# Side-chain replacements in a minibinder against a DUF523 protein

The target was a DUF523 domain-containing protein from Desulfovibrionaceae.

Target sequence: MEYVVSACLAGCHCRYDGKTTPDEHVLELVRQGRALPLCPEQLGGLPTPRSPFELLQGCALDRDGNDITPAMLHGVDEAMHLVRLAGCTRAILKSRSPSCGFGIIYDGTFSGIQVAGNGLFADRLHREGVVVESLDASPVD

Starting binder: SKLRALIDKIENSGLDYEEFRKEFPRFVVLLRKVAEEHGAMEEYKGYAEQLMEVVEDLSPEGERKMRRVYRKMAEFARRLLQ

Predicted starting complex, target first:
Amino acid sequence: MEYVVSACLAGCHCRYDGKTTPDEHVLELVRQGRALPLCPEQLGGLPTPRSPFELLQGCALDRDGNDITPAMLHGVDEAMHLVRLAGCTRAILKSRSPSCGFGIIYDGTFSGIQVAGNGLFADRLHREGVVVESLDASPVD
Amino acid sequence: SKLRALIDKIENSGLDYEEFRKEFPRFVVLLRKVAEEHGAMEEYKGYAEQLMEVVEDLSPEGERKMRRVYRKMAEFARRLLQ
């Protein structure tokens, strides 16, 4: 497959709040068999819905102070296994997500402040030479 | 409370800067949770902004600023926890 995509952009209800963020272009890529949809957070064993998390000093911390870094690293490892197996060279990922954000993420303080940075999966894809693009989309039920 | 216990740990353990920095992410998130519970999110966000201005500075000046921000945040926490 040419693409890996955030599963919420493909219409899966996999966001932390249980919502989806479908994008018509991503849906069409999946229909054509050109995109592999996945959610690194669910691959890490996190439930849906779940407490949101942010990244601070390399730690993935949820709103309750639980360190979910091991779960997220596992989920990213599983996601990268599938990306390599499918031969993906491009990615379309949900913007600002601590897993999928590329170029902009939240600052780790749960204050709504954005900073330069990459989500854990986006960063891993970028380091392995996958061409990452970021997509804004509004959540729906 | 988990926040009070962490403040006690930080203040009574004689942490060097490296050790102190390791405790700070959890301290910030626990403080945010307590601030939300007490309707004090605007004051918390002010401290979070000050923190993020200095968090990457590993120099001795960065340490002084970071410890100063911590002291403000710990006093804020104590006011909320009584």
């Amino acid at each position: 497959m040419e693409y890996v995509v955030s599963a919420c952009l493909a219409g899966c209800h996999c966001r932390y709040d249980g919502k989806t963020t479908p994008d018509e272009h991503v849906l069409e890529l999946v229909r054509q068999g050109r995109a592999l949809p996945l959610c690194p957070e669910q691959l890490g064993g996190l439930p849906t819905p779940r407490s949101p998390f942010e990244l601070l000093q390399g730690c993935a911390l949820d709103r309750d102070g639980n360190d979910i870094t091991p779960a997220m690293l596992h989920g990213v490892d599983e996601a990268m296994h599938l990306v390599r197996l499918a031969g993906c060279t491009r990615a379309i990922l949900k913007s600002r997500s601590p897993s999928c954000g590329f170029g902009i993420i939240y600052d780790g303080t749960f204050s709504g402040i954005q900073v330069a940075g990459n989500g854990l999966f986006a960063d891993r894809l970028h380091r392995e030479g996958v061409v990452v693009e970021s997509l804004d989309a509004s959540p729906v039920d | 409370s988990k926040l009070r216990a962490l403040i006690d740990k930080i203040e009574n353990s004689g942490l060097d800067y490296e050790e102190f920095r390791k405790e700070f992410p959890r301290f910030v998130v626990l403080l945010r949770k307590v601030a939300e519970e007490h309707g004090a999110m605007e004051e918390y966000k002010g401290y979070a902004e000050q923190l993020m201005e200095v968090v990457e500075d590993l120099s001795p000046e960065g340490e002084r600023k970071m410890r100063r921000v911590y002291r403000k945040m710990a006093e804020f926490a104590r006011r909320l926890l009584q």

All structures and binding effects described here were predicted by computation, not measured.

## R21D, V28A and V55I

Together, these replacements were likely a large setback. In the binder's second helix, R21 had grazed target Q57 and V28 had rested against target L56, while V55, in a loop, had leaned on Q57. The mutant could not be placed reliably on the target, and no single replacement could be blamed.

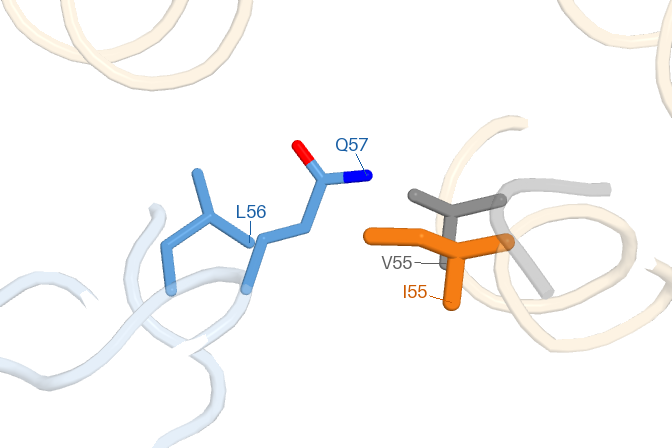
V55I beside target L56 and Q57, with the old side chain gray, the new one orange and target residues blue. These views use one predicted model apiece and draw its polar contacts as dashes; the discussion ignores those that don't recur across predictions.

## K33E

With K33E, predicted affinity fell sharply. Binder K33, in the second helix, had formed a salt bridge with target D64. Glutamate probably turned that attraction into repulsion, although no trustworthy complex emerged to show it.

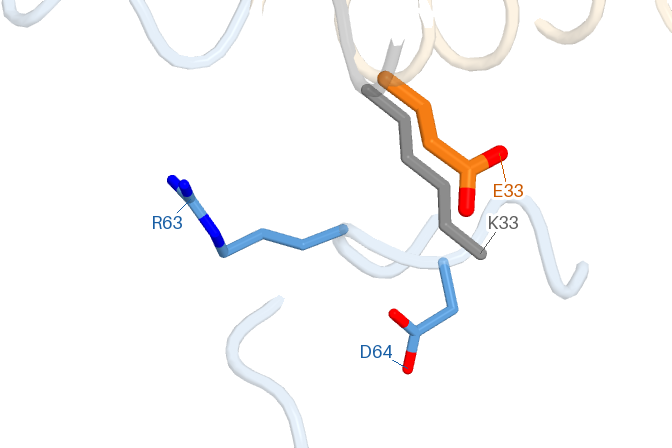
K33E with target R63 and D64.

## R21Y

R21Y was predicted to be worse than the starting design. Tyrosine only brushed target Q57, as arginine had. Binder R26 gained a hydrogen bond to the backbone of target G65, while binder M52 left target T109. These shifts did not clearly explain the decline.

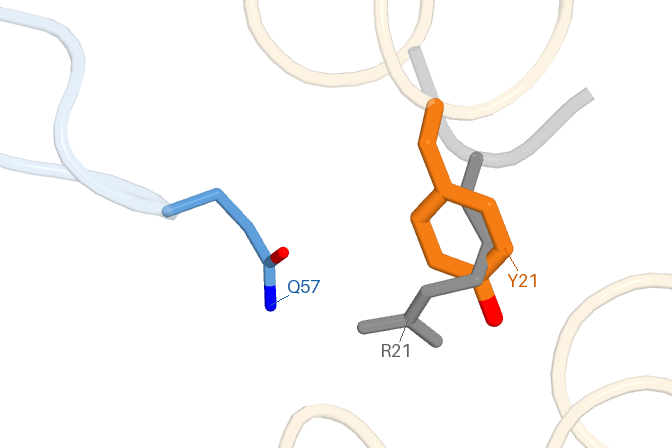
R21Y with target Q57.

## Y44K

Predicted binding for the Y44K mutant was far weaker than for the starting design. Y44, in the binder's third helix, had hydrogen-bonded to the backbone of target T109. Flexible, charged lysine may have been a poor substitute for the rigid ring, but its binding arrangement was left uncertain.

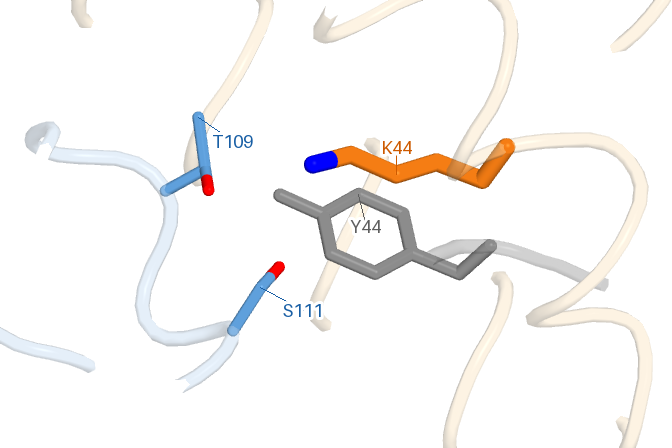
Y44K with target T109 and S111.

## R32F

R32F was likely an improvement. Binder R32, in the second helix, had hydrogen-bonded to the backbone of target F110 but sat close to the similarly charged target R63. Phenylalanine gave up that bond and still lay against both residues, while binder E36 gained a salt bridge with R63. Relief of charge repulsion plausibly helped in this setting. The mutant became the best design so far.

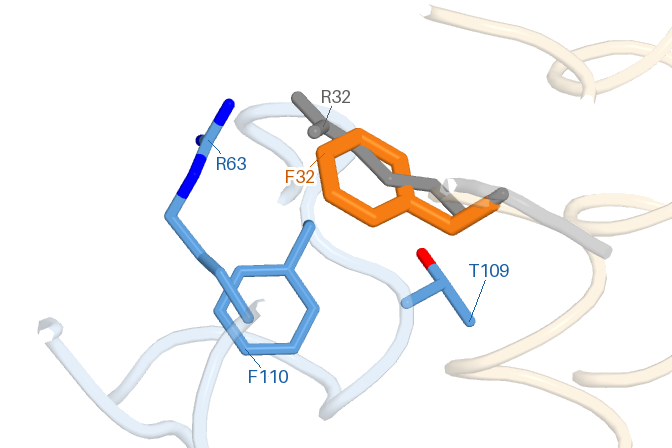
R32F with target R63, T109 and F110.

## E36M

With E36M, expected affinity dropped steeply from that of the R32F design. Uncharged methionine could not keep the salt bridge to target R63 and scarcely reached it, suggesting that the acid at this second-helix position mattered.

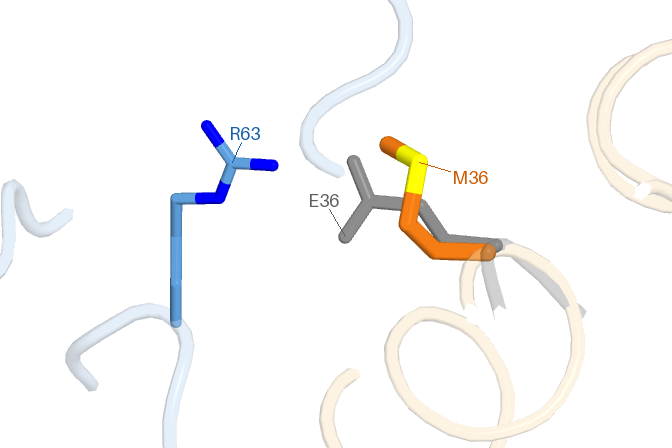
E36M with target R63.

## P25R, R26V and Y44I

This mutant was predicted to be about equivalent to the best design so far. In the second helix, R25 kept proline's contacts with target L56, Q57 and C59 and added L61, while V26 settled against target G65. I44 lost tyrosine's hold on target T109, and binder F32 moved from R63 and F110 to T109. Gains and losses may have cancelled, and the replacements were not kept.

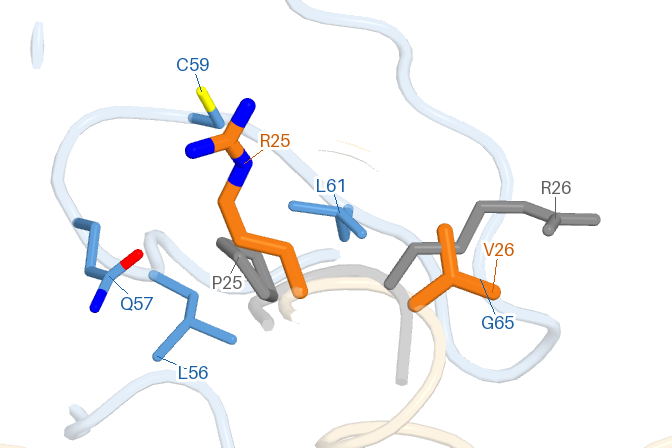
P25R and R26V with target L56, Q57, C59, L61 and G65.

## L51F

Predicted binding for L51F was stronger than for the best design so far. Binder L51, in the third helix, had made no lasting contact with the target, whereas the larger phenylalanine just reached L56. It may have extended the hydrophobic interface, though so light a touch was only a partial explanation. L51F was carried forward with R32F.

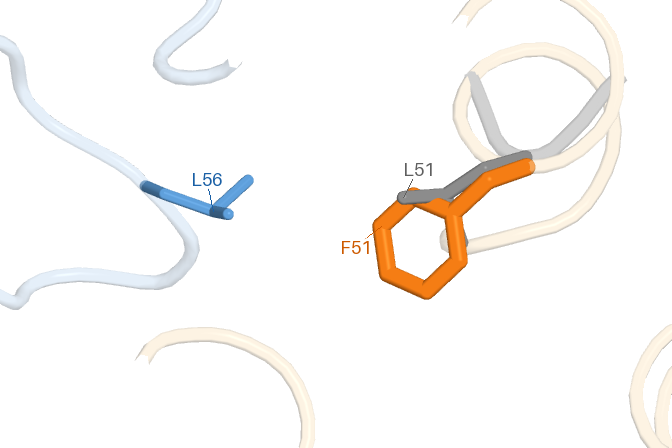
L51F with target L56.

## K22F, P25Y and V55Y

These aromatic replacements were likely a setback together. Binder K22, in the second helix, had not engaged the target, but F22 lay against C59, L61 and D67. Y25 kept proline's contacts and added a hydrogen bond to the backbone of target G108, and Y55 reached L56 as well as Q57. However, binder V28 and V29 left target L56 and G65, respectively. The bulky rings may have displaced existing packing.

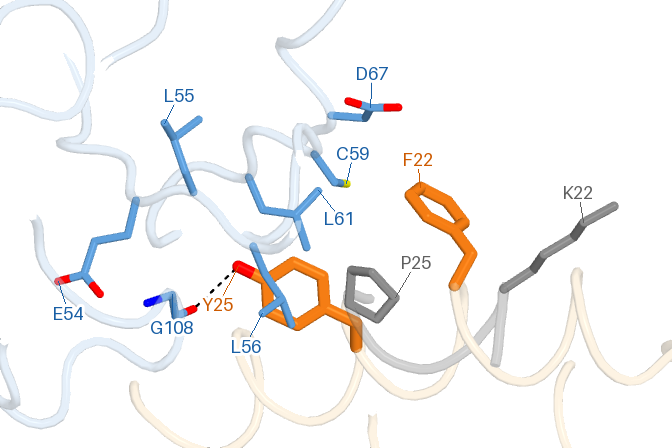
P25Y and K22F with target E54, L55, L56, C59, L61, D67 and G108.

## K22F

With K22F as the only replacement, predicted affinity decreased greatly. Like lysine, the ring found no stable partner on the target. Binder R26 gained a salt bridge with target D67, but binder P25, V28 and V29 lost contact with C59, T109 and G65, respectively. The second helix seemed to sit less well.

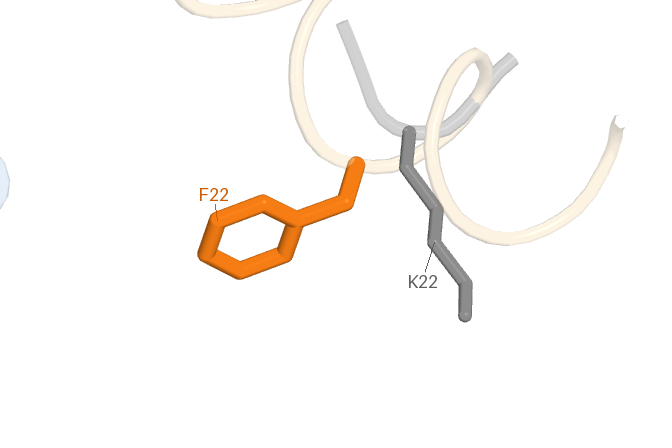
K22F, with no target residue near enough to be drawn.

## F32R

The reversion F32R was predicted to be worse than the best design so far. Arginine recovered its hydrogen bond to the backbone of target F110, but lost the ring's packing against R63 and again put like charges close together. This agreed with the earlier result, and F32 stayed.

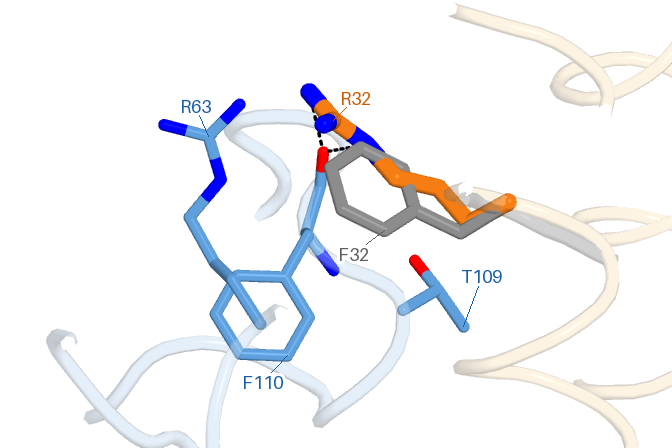
F32R with target R63, T109 and F110.

## K33R

Predicted binding for K33R was roughly level with the best design so far. Lysine had only skimmed target R63 and D64 in this design, while arginine pressed against both and hydrogen-bonded to the D64 backbone. Keeping the positive charge seemed sufficient, and lysine was retained.

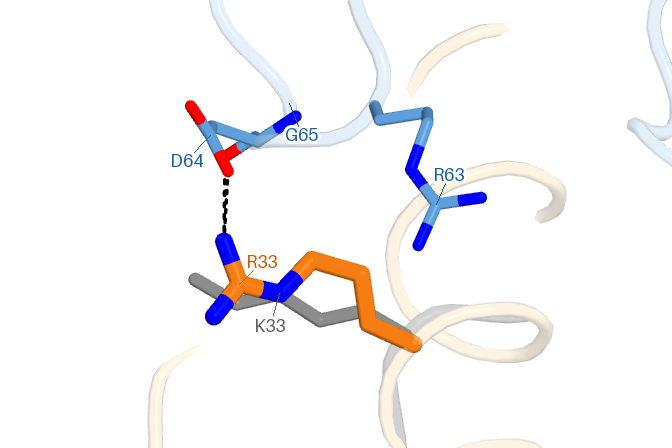
K33R with target R63, D64 and G65.

## K22F, P25Y and F32R

This combination was likely an improvement. Binder F22 now lay against target C59 and D67, and Y25 covered L56, Q57 and C59. R32 regained its backbone hydrogen bond to F110, though still near R63. Binder R26 bonded to the G65 backbone and F51 packed against L56, while V28 and M52 lost some contacts.

K22F and F32R had each lowered predicted binding alone, so the replacements appeared to depend on one another. F22 reached the target only when Y25 was present, hinting that the rings worked as a pair, but P25Y was never tested alone. The mutant became the best design so far.

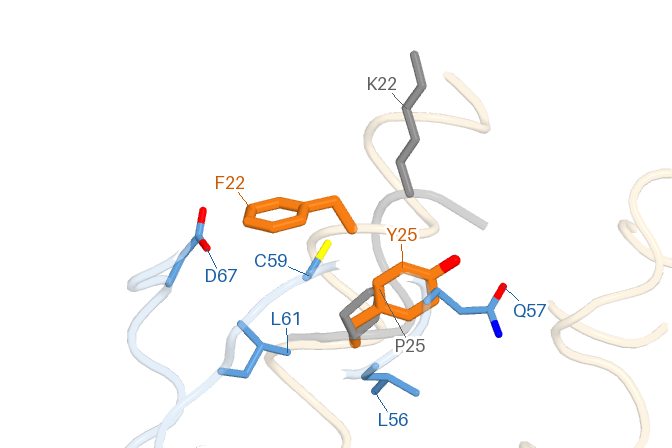
P25Y and K22F with target L56, Q57, C59, L61 and D67.

## L30F

With L30F, expected affinity fell a long way. Binder L30, in the second helix, had just grazed target D64. Phenylalanine pressed against that acid, and the salt bridge from binder E36 to target R63 disappeared. The ring may have crowded this charged loop.

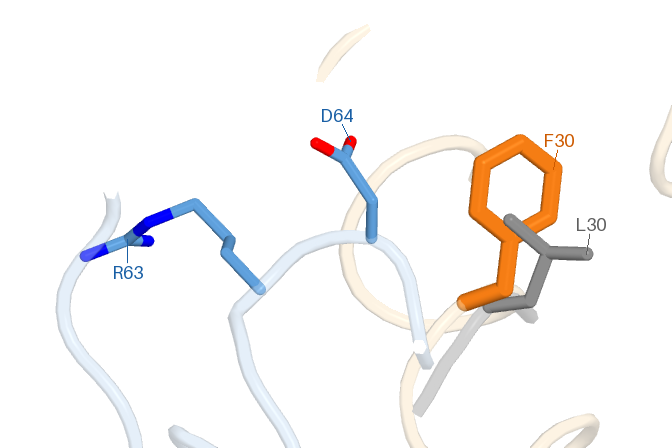
L30F with target R63 and D64.

## F22Q, R32Q and A48K

This mutant was predicted to be much worse than the best design so far. Binder Q22 retained only a faint contact with target C59, and Q32 lost the hydrogen bond to F110. In the third helix, K48 kept alanine's contact with target T109 and formed a salt bridge with D107, but binder Y44 and M52 lost their hold on T109. The new bridge apparently could not offset these losses.

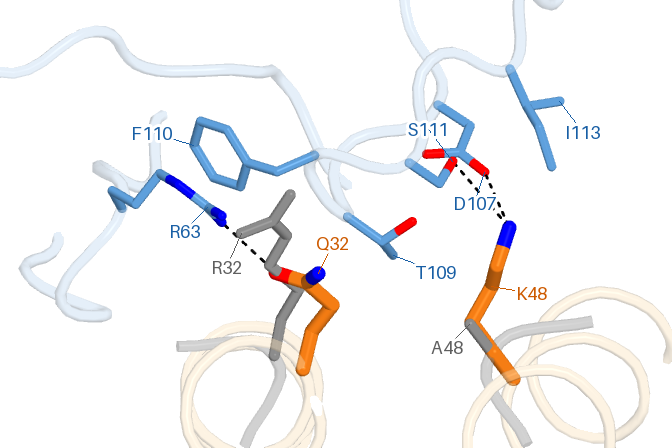
R32Q and A48K with target R63, D107, T109, F110, S111 and I113.

## L30I

Predicted binding for L30I was about level with the best design so far. Isoleucine rested on target G65 instead of brushing D64, and the E36 salt bridge survived. A leucine-sized side chain seemed to fit where phenylalanine had not. L30 was kept.

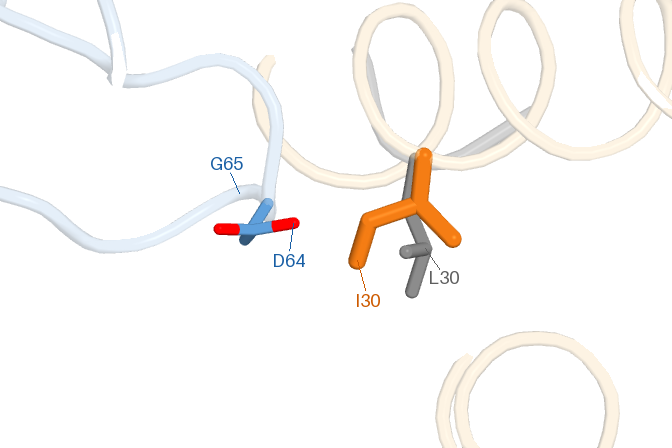
L30I with target D64 and G65.

## L30T, K33T and A48K

These replacements were likely a setback. Binder T30 touched target D64 and G65 only lightly, and T33 lost lysine's salt bridge with D64. K48 again paired with target D107, and again binder Y44 lost its bond to T109, suggesting that the long lysine disturbed it. The E36 bridge to R63 also went, and added contacts from F22 and Y25 did not appear to compensate.

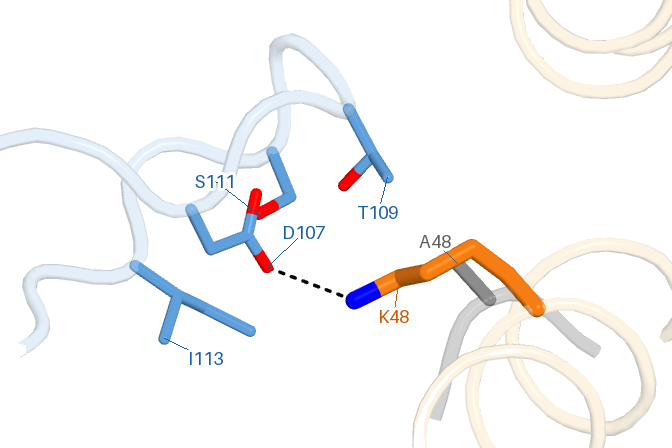
A48K with target D107, T109, S111 and I113.

## F51A

With F51A, predicted affinity decreased. Alanine no longer reached target L56. Binder E36 also lost its bridge to R63, and Y44 and A48 came away from T109, despite new contacts along the second helix. The large ring probably helped seat the whole binder, and it was retained.

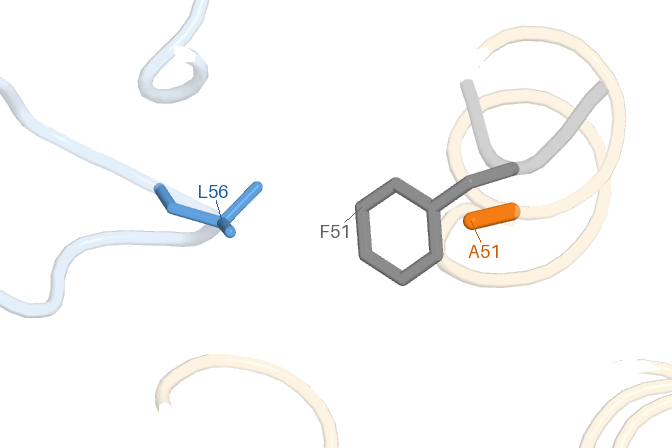
F51A with target L56.

## The final design and the target's preferences

The best design overall came from the K22F, P25Y and F32R mutant, and differed from the start by K22F, P25Y and L51F. It was predicted to bind far better than the starting design, with a confidently modelled interface.

Final binder: SKLRALIDKIENSGLDYEEFRFEFYRFVVLLRKVAEEHGAMEEYKGYAEQFMEVVEDLSPEGERKMRRVYRKMAEFARRLLQ

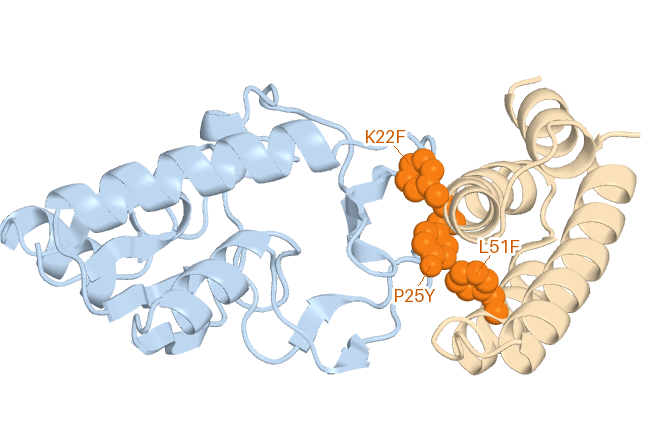
The final complex, with the target pale blue, the binder pale orange and side chains that differ from the start as orange spheres.

The predictions favored aromatic binder residues over the target's L56 and C59: F51, and F22 accompanied by Y25 and R32. Binder V29 packed against target L61, R63 and F110, and V55 against Q57. At the charged loop, they favored an acid at binder position 36 for R63, and lysine or arginine at 33 near D64. Around target T109, the preferred design had Y44 bonding to the backbone, a small A48 and M52 alongside. Position 32 depended on context: phenylalanine did better with K22 and P25, while arginine served in the design with F22 and Y25.

The predictions argued against an acid at 33, methionine at 36, lysine at 44, alanine at 51, a bulky ring at 30, and F22 introduced alone. Both mutants containing K48 were also predicted to bind less well, despite their new salt bridge.